# Shaping a nanobody to single-stranded DNA-binding protein

The surface this nanobody covers on its target, single-stranded DNA-binding protein, has two parts: a pair of strands joined by a short loop, and a stretch of helix. All structures and outcomes here come from computer prediction, and real binding could differ.

Target sequence: MNSVQILGNLARDPEVRFTKTGRAVASFTVAATNTYFDSTTNEQKEQTAFINCVAWGKLGEAAGNLRKGSRCFVEGRLNTRSYETQDGQKRYVTEVVANFVGTSLDTQNTDSFGGGSSNFDNFGSSNDENIPF

Starting nanobody: QVQLQESGGGLVQPGGSLRLSCAASGSDFSIYSMGWYRQAPGKQREQVATIGYLGTTFYADSVKGRFTISRDNAKNTVYLQMNSLKPEDTAVYYCNAYKSDRSGREYTSWGQGTQVTVSS

Co-folded model of the target and the binder:
């Protein structure tokens, strides 16, 4: 089983690129904060993980509409890949490959940009930007 | 499967402008990511600019600020406005269309290319 669920806020604006064949890929980092109680100090503490995520294709282009601070949910799988540095050394990166990216419903219906996975994708006859009634 | 035809290439002086057009035939243009790629003699094909089906754009660093990609879904056409052209922009320019279906199958189409030559 390889399944990951992350809820948090974007640490910065997503970067969207396109492969040589034209497939979109979005890279983004989710800041996920956990709160716990430290009984040795009798204090409530927070710990934040910065999780690298990628989204491909239509999901990727849609995720690229998110912005720094956007509240988002990511469901996907862990993947490890390698690359070479400018020095020729091999490096390994672990990231979440997203199957689903969602945003909070407490934002505007169409944030200034519109979300790719919003309920508006399901309106077959209308959306807010084109509805005259 | 979409078919692509480029036009608008030619000879232009340094500092000049050209507008490339890529007309697509097929029922699905609006769901494709569209792009312009170029290949100079003796070099590998490189990405120049891409516009996704949601309008997200990408530009290679060498053309940012000088080139603008746009699409007109009503006319099934993607454009590349090339300003402030330099001799290093000389290449064959190719139009590209990409999509995937729900099963993850990928569809890629390329045009035949149009020559752009920047020289005095």
């Amino acid at each position: 089983m390889n399944s990951v669920q992350i809820l948090g806020n974007l640490a910065r604006d997503p970067e969207v690129r396109f492969t040589k064949t034209g497939r979109a890929v979005a890279s983004f980092t989710v800041a996920a904060t956990n709160t716990y109680f430290d009984s040795t100090t009798n204090e409530q503490k927070e710990q934040t993980a910065f999780i690298n995520c990628v989204a491909w294709g239509k999901l990727g282009e849609a995720a690229g509409n998110l912005r720094k601070g956007s509240r988002c949910f990511v469901e996907g799988r862990l993947n490890t890949r390698s690359y070479e540095t400018q020095d020729g050394q091999k490096r390994y990166v672990t990231e979440v490959v997203a199957n689903f990216v969602g945003t909070s419903l407490d934002t505007q219906n169409t944030d200034s940009f519109g979300g790719g996975s919003s309920n508006f994708d399901n309106f077959g006859s209308s959306n807010d930007e084109n509805i005259p009634f | 499967q979409v078919q692509l035809q480029e036009s608008g290439g030619g000879l232009v002086q340094p500092g000049g402008s050209l507008r490339l057009s890529c007309a697509a035939s097929g029922s699905d243009f609006s769901i494709y990511s569209m792009g312009w790629y170029r290949q100079a003699p003796g070099k590998q094909r490189e990405q120049v600019a891409t516009i996704g089906y949601l309008g997200t754009t990408f530009y290679a660093d060498s053309v940012k600020g000088r080139f603008t990609i746009s699409r007109d879904n009503a006319k099934n056409t993607v454009y590349l406005q090339m300003n402030s052209l330099k001799p290093e922009d000389t290449a064959v320019y190719y139009c590209n269309a990409y999509k995937s279906d729900r099963s993850g199958r990928e569809y890629t189409s390329w045009g035949q290319g149009t020559q752009v030559t920047v020289s005095s």

Numbering runs sequentially along each chain, without an antibody scheme. The target's strands and loop span Val16 to Ala24, and its helix presents Lys58, Glu61 and Ala62. Every substitution is in the binder, and each candidate is built from and compared with the best design so far.

## The strands and the edge of the helix

What happens when p.Thr50Gly and p.Gly52Ala in CDR2 are combined with p.Glu106Asp in CDR3?

Prediction: The candidate is a poorer predicted binder. Binder Thr50 originally rests against target Phe18, while Gly52 grazes Phe18 and Glu61, and Glu106 grazes Thr21 and Arg23. The variant has no reliable placement on the target. Glycine removes a packing side chain, alanine adds bulk and aspartate shortens reach, but their effects cannot be separated.

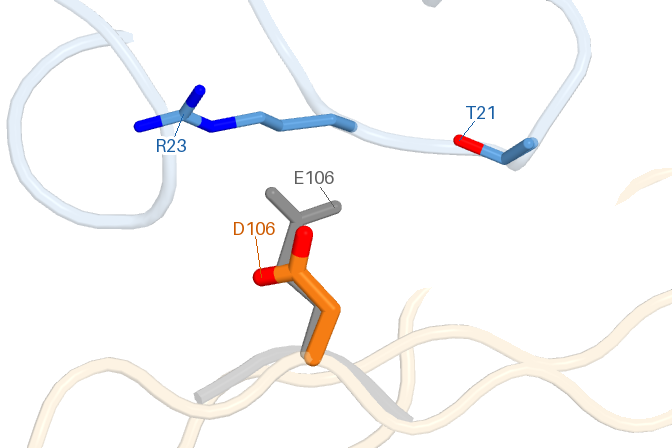
Superposed view of p.Glu106Asp near Thr21 and Arg23, with the old side chain gray, the new one orange and target residues blue. Throughout, dashed lines are the polar contacts of just the one model drawn; some don't hold up in repeat predictions, and the text doesn't count them.

How does p.Ile31Leu, an exchange of isomers in CDR1, fare?

Prediction: It is predicted to be neutral. Isoleucine has no consistent target contact and leucine only brushes target Lys58, so little seems to depend on this difference in shape. Ile31 stays.

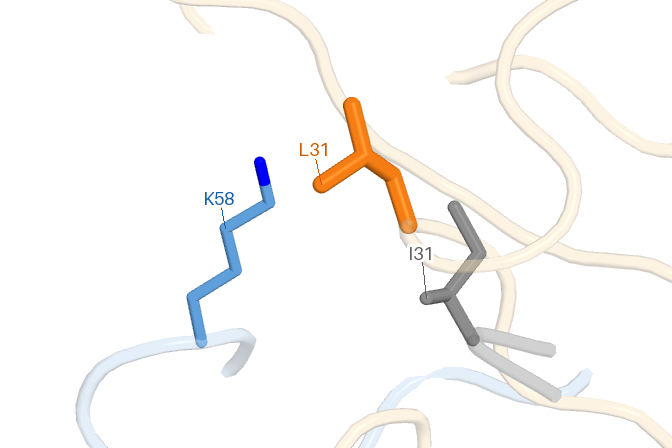
The p.Ile31Leu substitution beside target Lys58.

What does an aromatic ring do in CDR2, with p.Gly52Tyr?

Prediction: This change is predicted to be deleterious. Glycine lies lightly against target Phe18 and Glu61, whereas the tyrosine variant cannot be placed with confidence. There may be too little room for a ring between strand and helix.

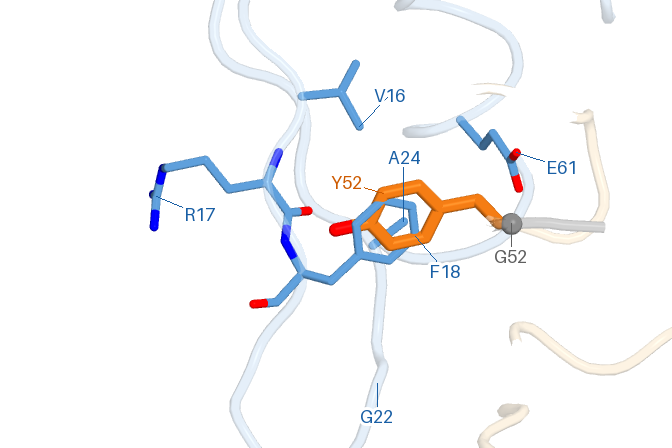
Superposed view of p.Gly52Tyr among target residues including Phe18 and Glu61.

## CDR2 along the helix

What follows from p.Tyr53Lys and p.Leu54Arg in CDR2, together with p.Asn96Val in CDR3?

Prediction: Together they make a poorer predicted binder. Binder Tyr53 lies against target Lys58, Leu54 lies against Glu61 and Ala62, and both hydrogen-bond to Glu61 through their backbones. Asn96 just reaches Thr21 and Gly22. The variant's position is uncertain; added positive charge near Lys58 could contribute, but no substitution is isolated.

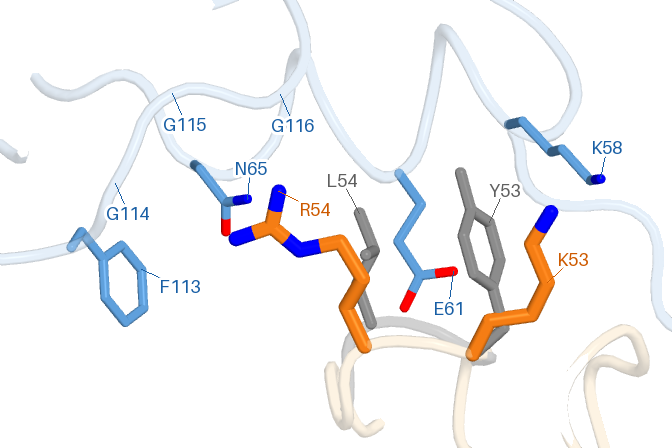
Superposed view of p.Tyr53Lys and p.Leu54Arg near target Lys58, Glu61 and Asn65.

How does the interface respond to p.Thr56Lys in CDR2?

Prediction: Lysine is predicted to be damaging. Threonine fits against target Val16 and Glu61, hydrogen-bonding to Glu61 with both backbone and hydroxyl. No dependable binding mode emerges with lysine. Although it could in principle pair with glutamate, a short hydroxyl-bearing side chain probably fits better.

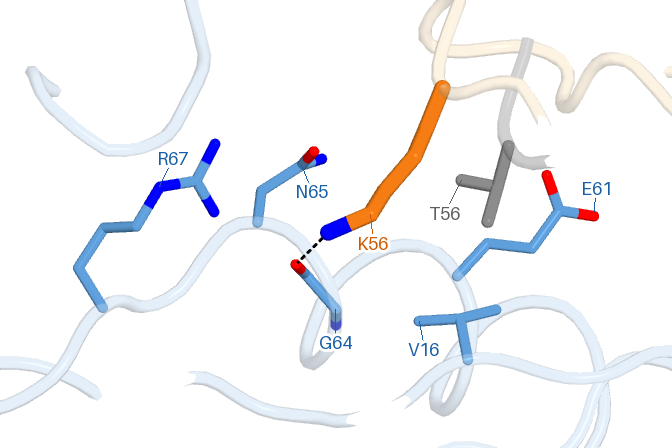
The p.Thr56Lys substitution near target Val16 and Glu61.

What comes of a smaller side chain in CDR2, with p.Tyr53Thr?

Prediction: The result is a poorer predicted binder, with no convincing placement. Threonine retains a hydroxyl but is probably too short to replace the ring's packing against target Lys58.

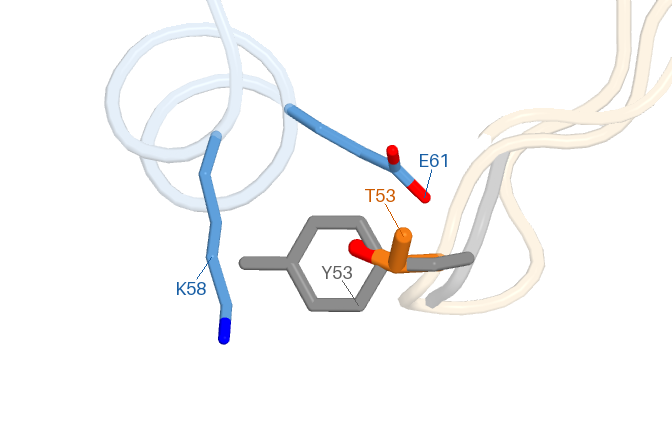
The p.Tyr53Thr substitution beside target Lys58 and Glu61.

## CDR3 and the target's loop

What is the effect of p.Thr108Val, which trades a hydroxyl for a methyl in CDR3?

Prediction: It is predicted to be strongly beneficial, and Val108 is carried forward. Both side chains make only glancing contact with target Thr21, but binder Asn96 gains a hydrogen bond to the Thr21 backbone. Valine may help settle CDR3 against the loop, though its own contact does not explain so large a gain.

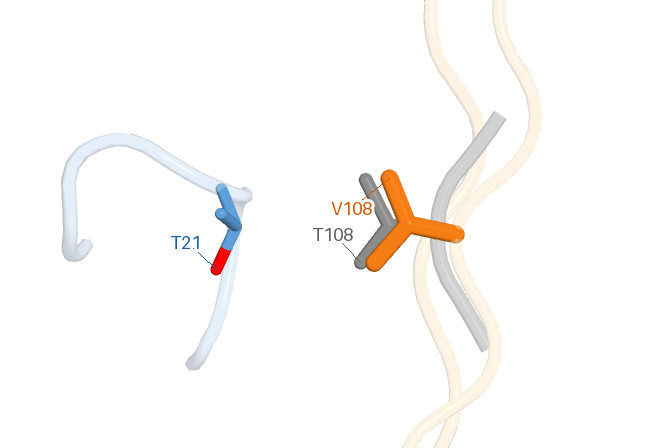
The p.Thr108Val substitution beside target Thr21.

## Across the three CDRs

Returning to CDR2, how does p.Leu54Lys fare?

Prediction: This candidate is a much poorer predicted binder. Leucine covers target Glu61 and Ala62 while its backbone bonds to Glu61; with lysine, the arrangement becomes uncertain. The spot appears to prefer a compact nonpolar group to a flexible, charged one.

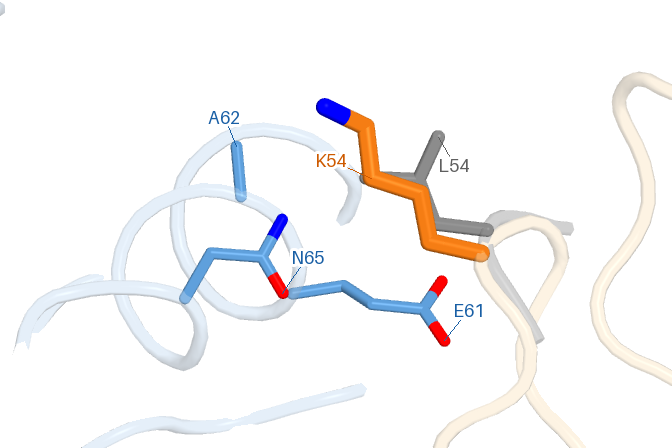
The p.Leu54Lys substitution near target Glu61, Ala62 and Asn65.

What does p.Ser103Tyr do in CDR3?

Prediction: Tyrosine is predicted to be tolerated, with no real gain. Neither residue keeps a lasting contact with the target, so the ring presumably has nothing to pack against. Ser103 stays.

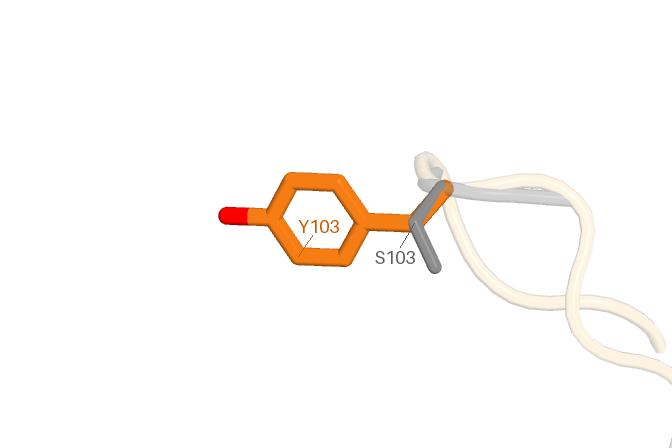
Superposed view of p.Ser103Tyr, with no target residue near enough to draw.

What about a larger hydrophobic residue in CDR2, with p.Leu54Trp?

Prediction: Tryptophan is predicted to be highly deleterious. Leucine's fit against target Glu61 and Ala62 gives way to an unreliable placement. Hydrophobicity alone seems insufficient, perhaps because the bulky rings keep the binder's backbone from approaching Glu61.

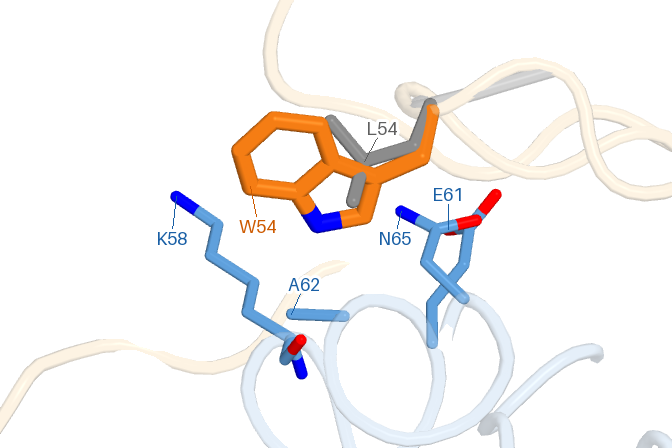
Superposed view of p.Leu54Trp near target Lys58, Glu61 and Ala62.

How is a negative charge received in CDR1, with p.Ser33Asp?

Prediction: It is predicted to be severely damaging. Serine skims target Phe18 and Gly22; aspartate presses on Phe18 but also comes close to the negative Glu61. Binder Tyr53 loses its hydrogen bond to the Lys58 backbone, Thr56 leaves Phe18, and framework bonds along the strand rearrange. Charge repulsion plausibly outweighs the added packing.

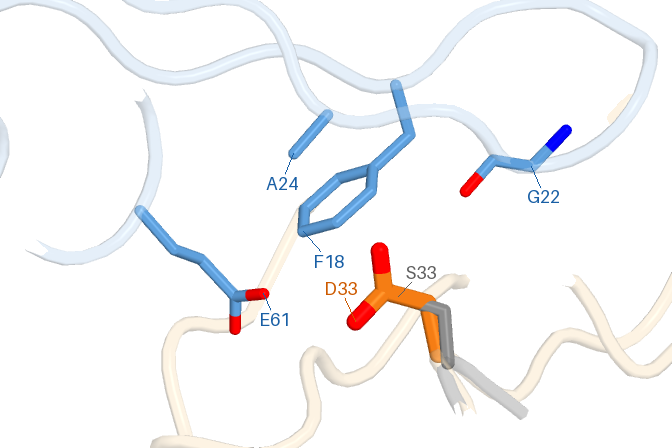
The p.Ser33Asp substitution near target Phe18, Gly22 and Glu61.

What does p.Leu54Arg do on its own?

Prediction: The candidate is a poorer predicted binder. Arginine preserves leucine's backbone bond and its packing on target Glu61 and Ala62, and binder Phe58 gains contact with Arg17. However, binder Thr56 loses its hydrogen bonds to Glu61. A substitution can apparently keep its own contacts while unsettling a neighbor's.

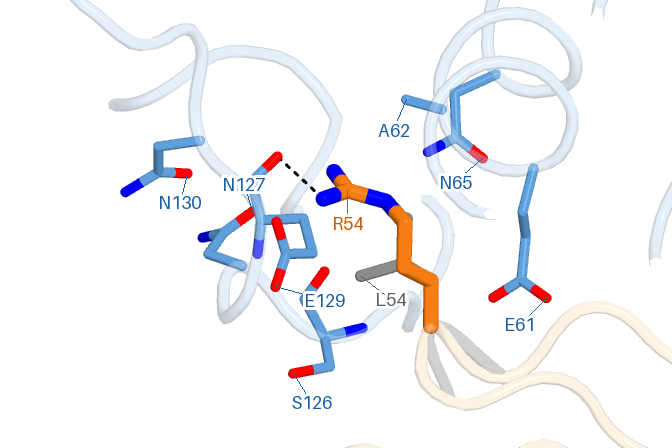
Superposed view of p.Leu54Arg near target Glu61, Ala62 and Asn65.

What happens when p.Ser33Thr, p.Leu54Arg and p.Asn96Glu alter all three CDRs at once?

Prediction: The trio is predicted to be strongly deleterious, and no trustworthy complex emerges. Beforehand, binder Ser33 skims target Phe18 and Gly22, Leu54 sits on the helix, and Asn96 bonds to the Thr21 backbone. Arginine is already unfavorable alone; extra bulk at 33 or lost hydrogen-bond donation at 96 may add to the cost.

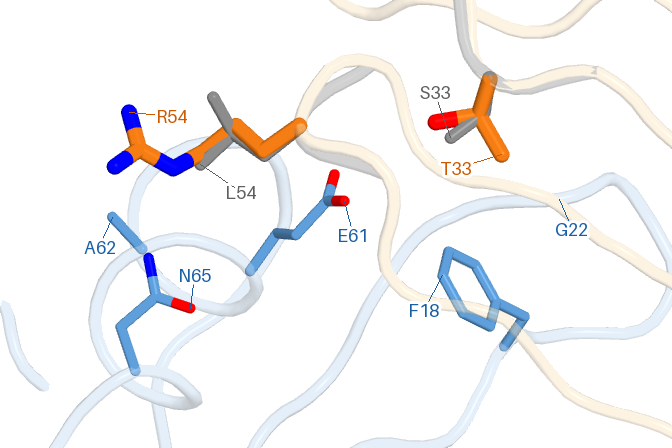
Superposed view of p.Ser33Thr and p.Leu54Arg near target Phe18, Glu61 and Ala62.

## CDR2 between strand and helix

How does p.Thr56Arg fare?

Prediction: Arginine makes a far poorer predicted binder. Threonine now nestles against target Val16, Phe18 and Glu61, with hydrogen bonds to Glu61, and the variant cannot be positioned reliably. As with lysine, a long positive side chain seems ill suited to this space.

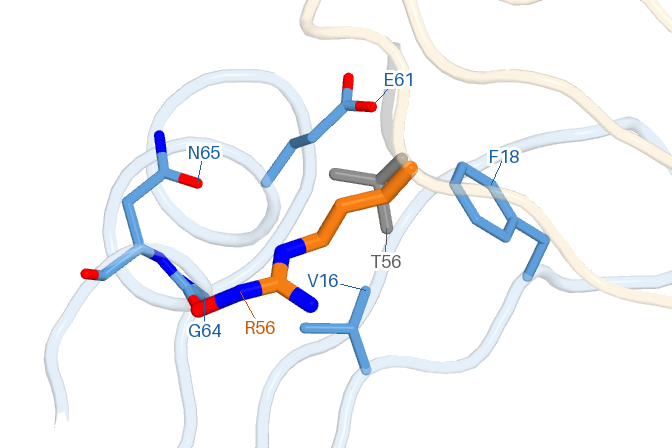
The p.Thr56Arg substitution near target Val16, Phe18 and Glu61.

What is the effect of p.Tyr53Arg?

Prediction: It is predicted to be very damaging. Tyrosine lies along target Lys58 and, in the best design so far, bonds to that residue's backbone as well as to Glu61. With arginine the placement is doubtful, possibly because its charge repels Lys58.

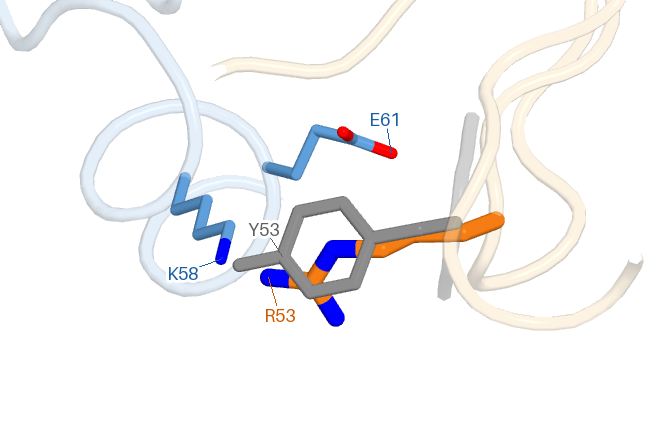
The p.Tyr53Arg substitution beside target Lys58 and Glu61.

What results from combining p.Thr50Leu, p.Tyr53Thr and p.Asn96Gln?

Prediction: The set is predicted to be deleterious. Binder Leu50 still meets target Phe18, and Gln96 keeps the bond to the Thr21 backbone. Thr53 retains the backbone bond to Glu61 and adds one from its side chain, but gives up Lys58. Binder Glu106 gains a bond to Thr21, while Tyr37 stops packing on Lys20 and Thr56 on Phe18. Lost packing may outweigh the new bonds, though the blame cannot be apportioned.

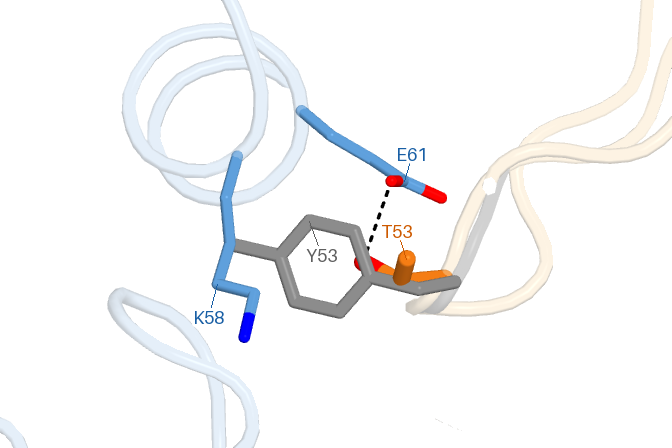
Superposed view of p.Tyr53Thr beside target Lys58 and Glu61.

What does an acidic residue do at this position, with p.Tyr53Glu?

Prediction: The candidate is a better predicted binder, and Glu53 is kept. Glutamate loses tyrosine's bond to the backbone of target Lys58 but still packs on that residue and keeps the backbone bond to Glu61. Binder Leu54 now reaches Lys58 too. Attraction to the lysine probably outweighs the nearby like charge of Glu61.

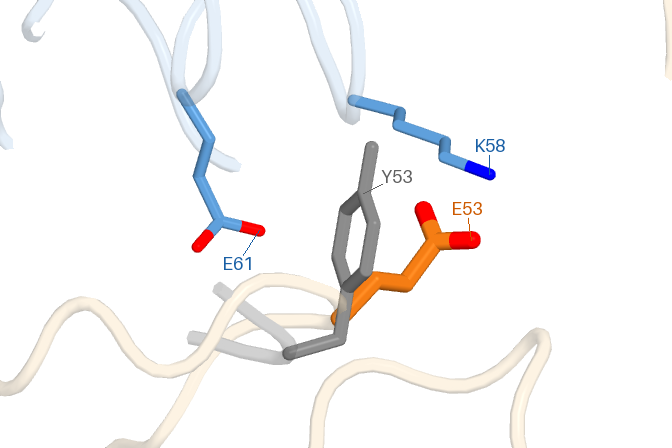
The p.Tyr53Glu substitution beside target Lys58 and Glu61.

How do p.Thr50Ser and p.Gly55Arg in CDR2 fare alongside p.Ser100Arg in CDR3?

Prediction: The combination is predicted to be advantageous, and all three are carried forward. Binder Ser50 keeps the contact with target Phe18, and Arg55 keeps the backbone bond to Glu61. Arg100 lies against Arg23, which serine hardly reached, despite their like charges. Binder Ser33 trades a bond to the Gly22 backbone for packing on Phe18. Framework bonds to the target backbone also shift, Tyr37 from Lys20 to Thr19 and Gln47 from Thr19 to Phe18. No single substitution can be credited.

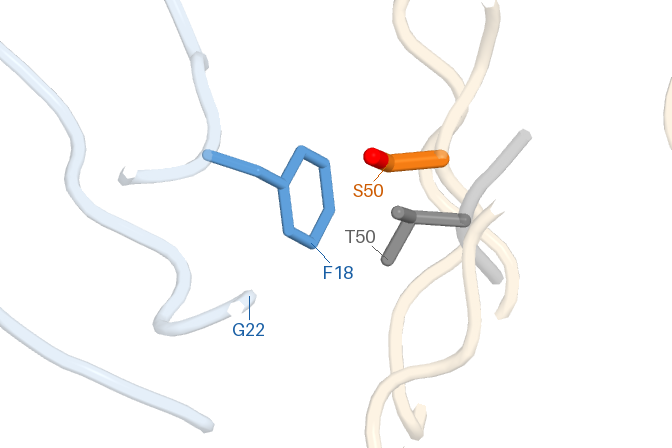
The p.Thr50Ser substitution near target Phe18 and Gly22.

## The whole interface

The best design overall carries p.Thr50Ser, p.Tyr53Glu, p.Gly55Arg, p.Ser100Arg and p.Thr108Val. It is a far better predicted binder than the starting nanobody, and its interface is modelled with confidence.

Final nanobody: QVQLQESGGGLVQPGGSLRLSCAASGSDFSIYSMGWYRQAPGKQREQVASIGELRTTFYADSVKGRFTISRDNAKNTVYLQMNSLKPEDTAVYYCNAYKRDRSGREYVSWGQGTQVTVSS

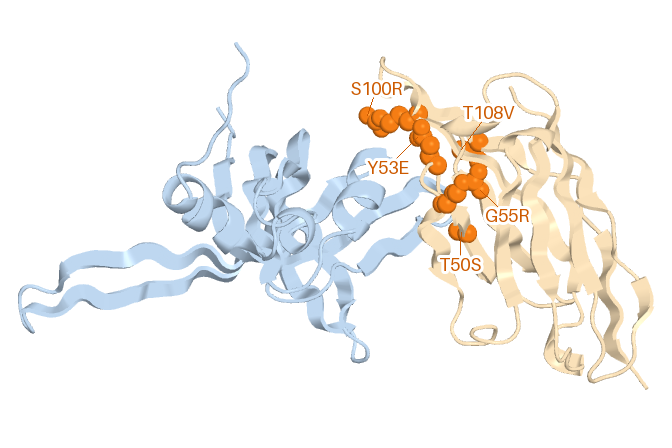
The final complex, with the target pale blue, the binder pale orange and side chains that differ from the start as orange spheres.

On the helix, the predictions favor a CDR2 whose backbone, from 53 to 56, hydrogen-bonds to target Glu61. Position 53 does best with glutamate, which forms a salt bridge with Lys58 in the final model. Position 54 prefers leucine's moderate nonpolar bulk, and 56 the short hydroxyl-bearing threonine.

On the strands, the favored design meets target Phe18 with small serines at 33 and 50 and an aromatic Phe58, keeps glycine at 52, and bonds to the target backbone through framework Tyr37 and Gln47. Around the loop, binder Asn96 bonds to the Thr21 backbone, nonpolar Val108 packs on Thr21, and Tyr98 covers Thr21 to Arg23. Arg100 lies against Arg23, which also forms a salt bridge with binder Glu106.

The predictions disfavor arginine or threonine at 53, long positive side chains at 54 and 56, bulky rings at 52 and 54, and aspartate at 33. Glu61 may look like an invitation to add positive charge, but the modelled binders do better when they preserve the close fit of CDR2 around it.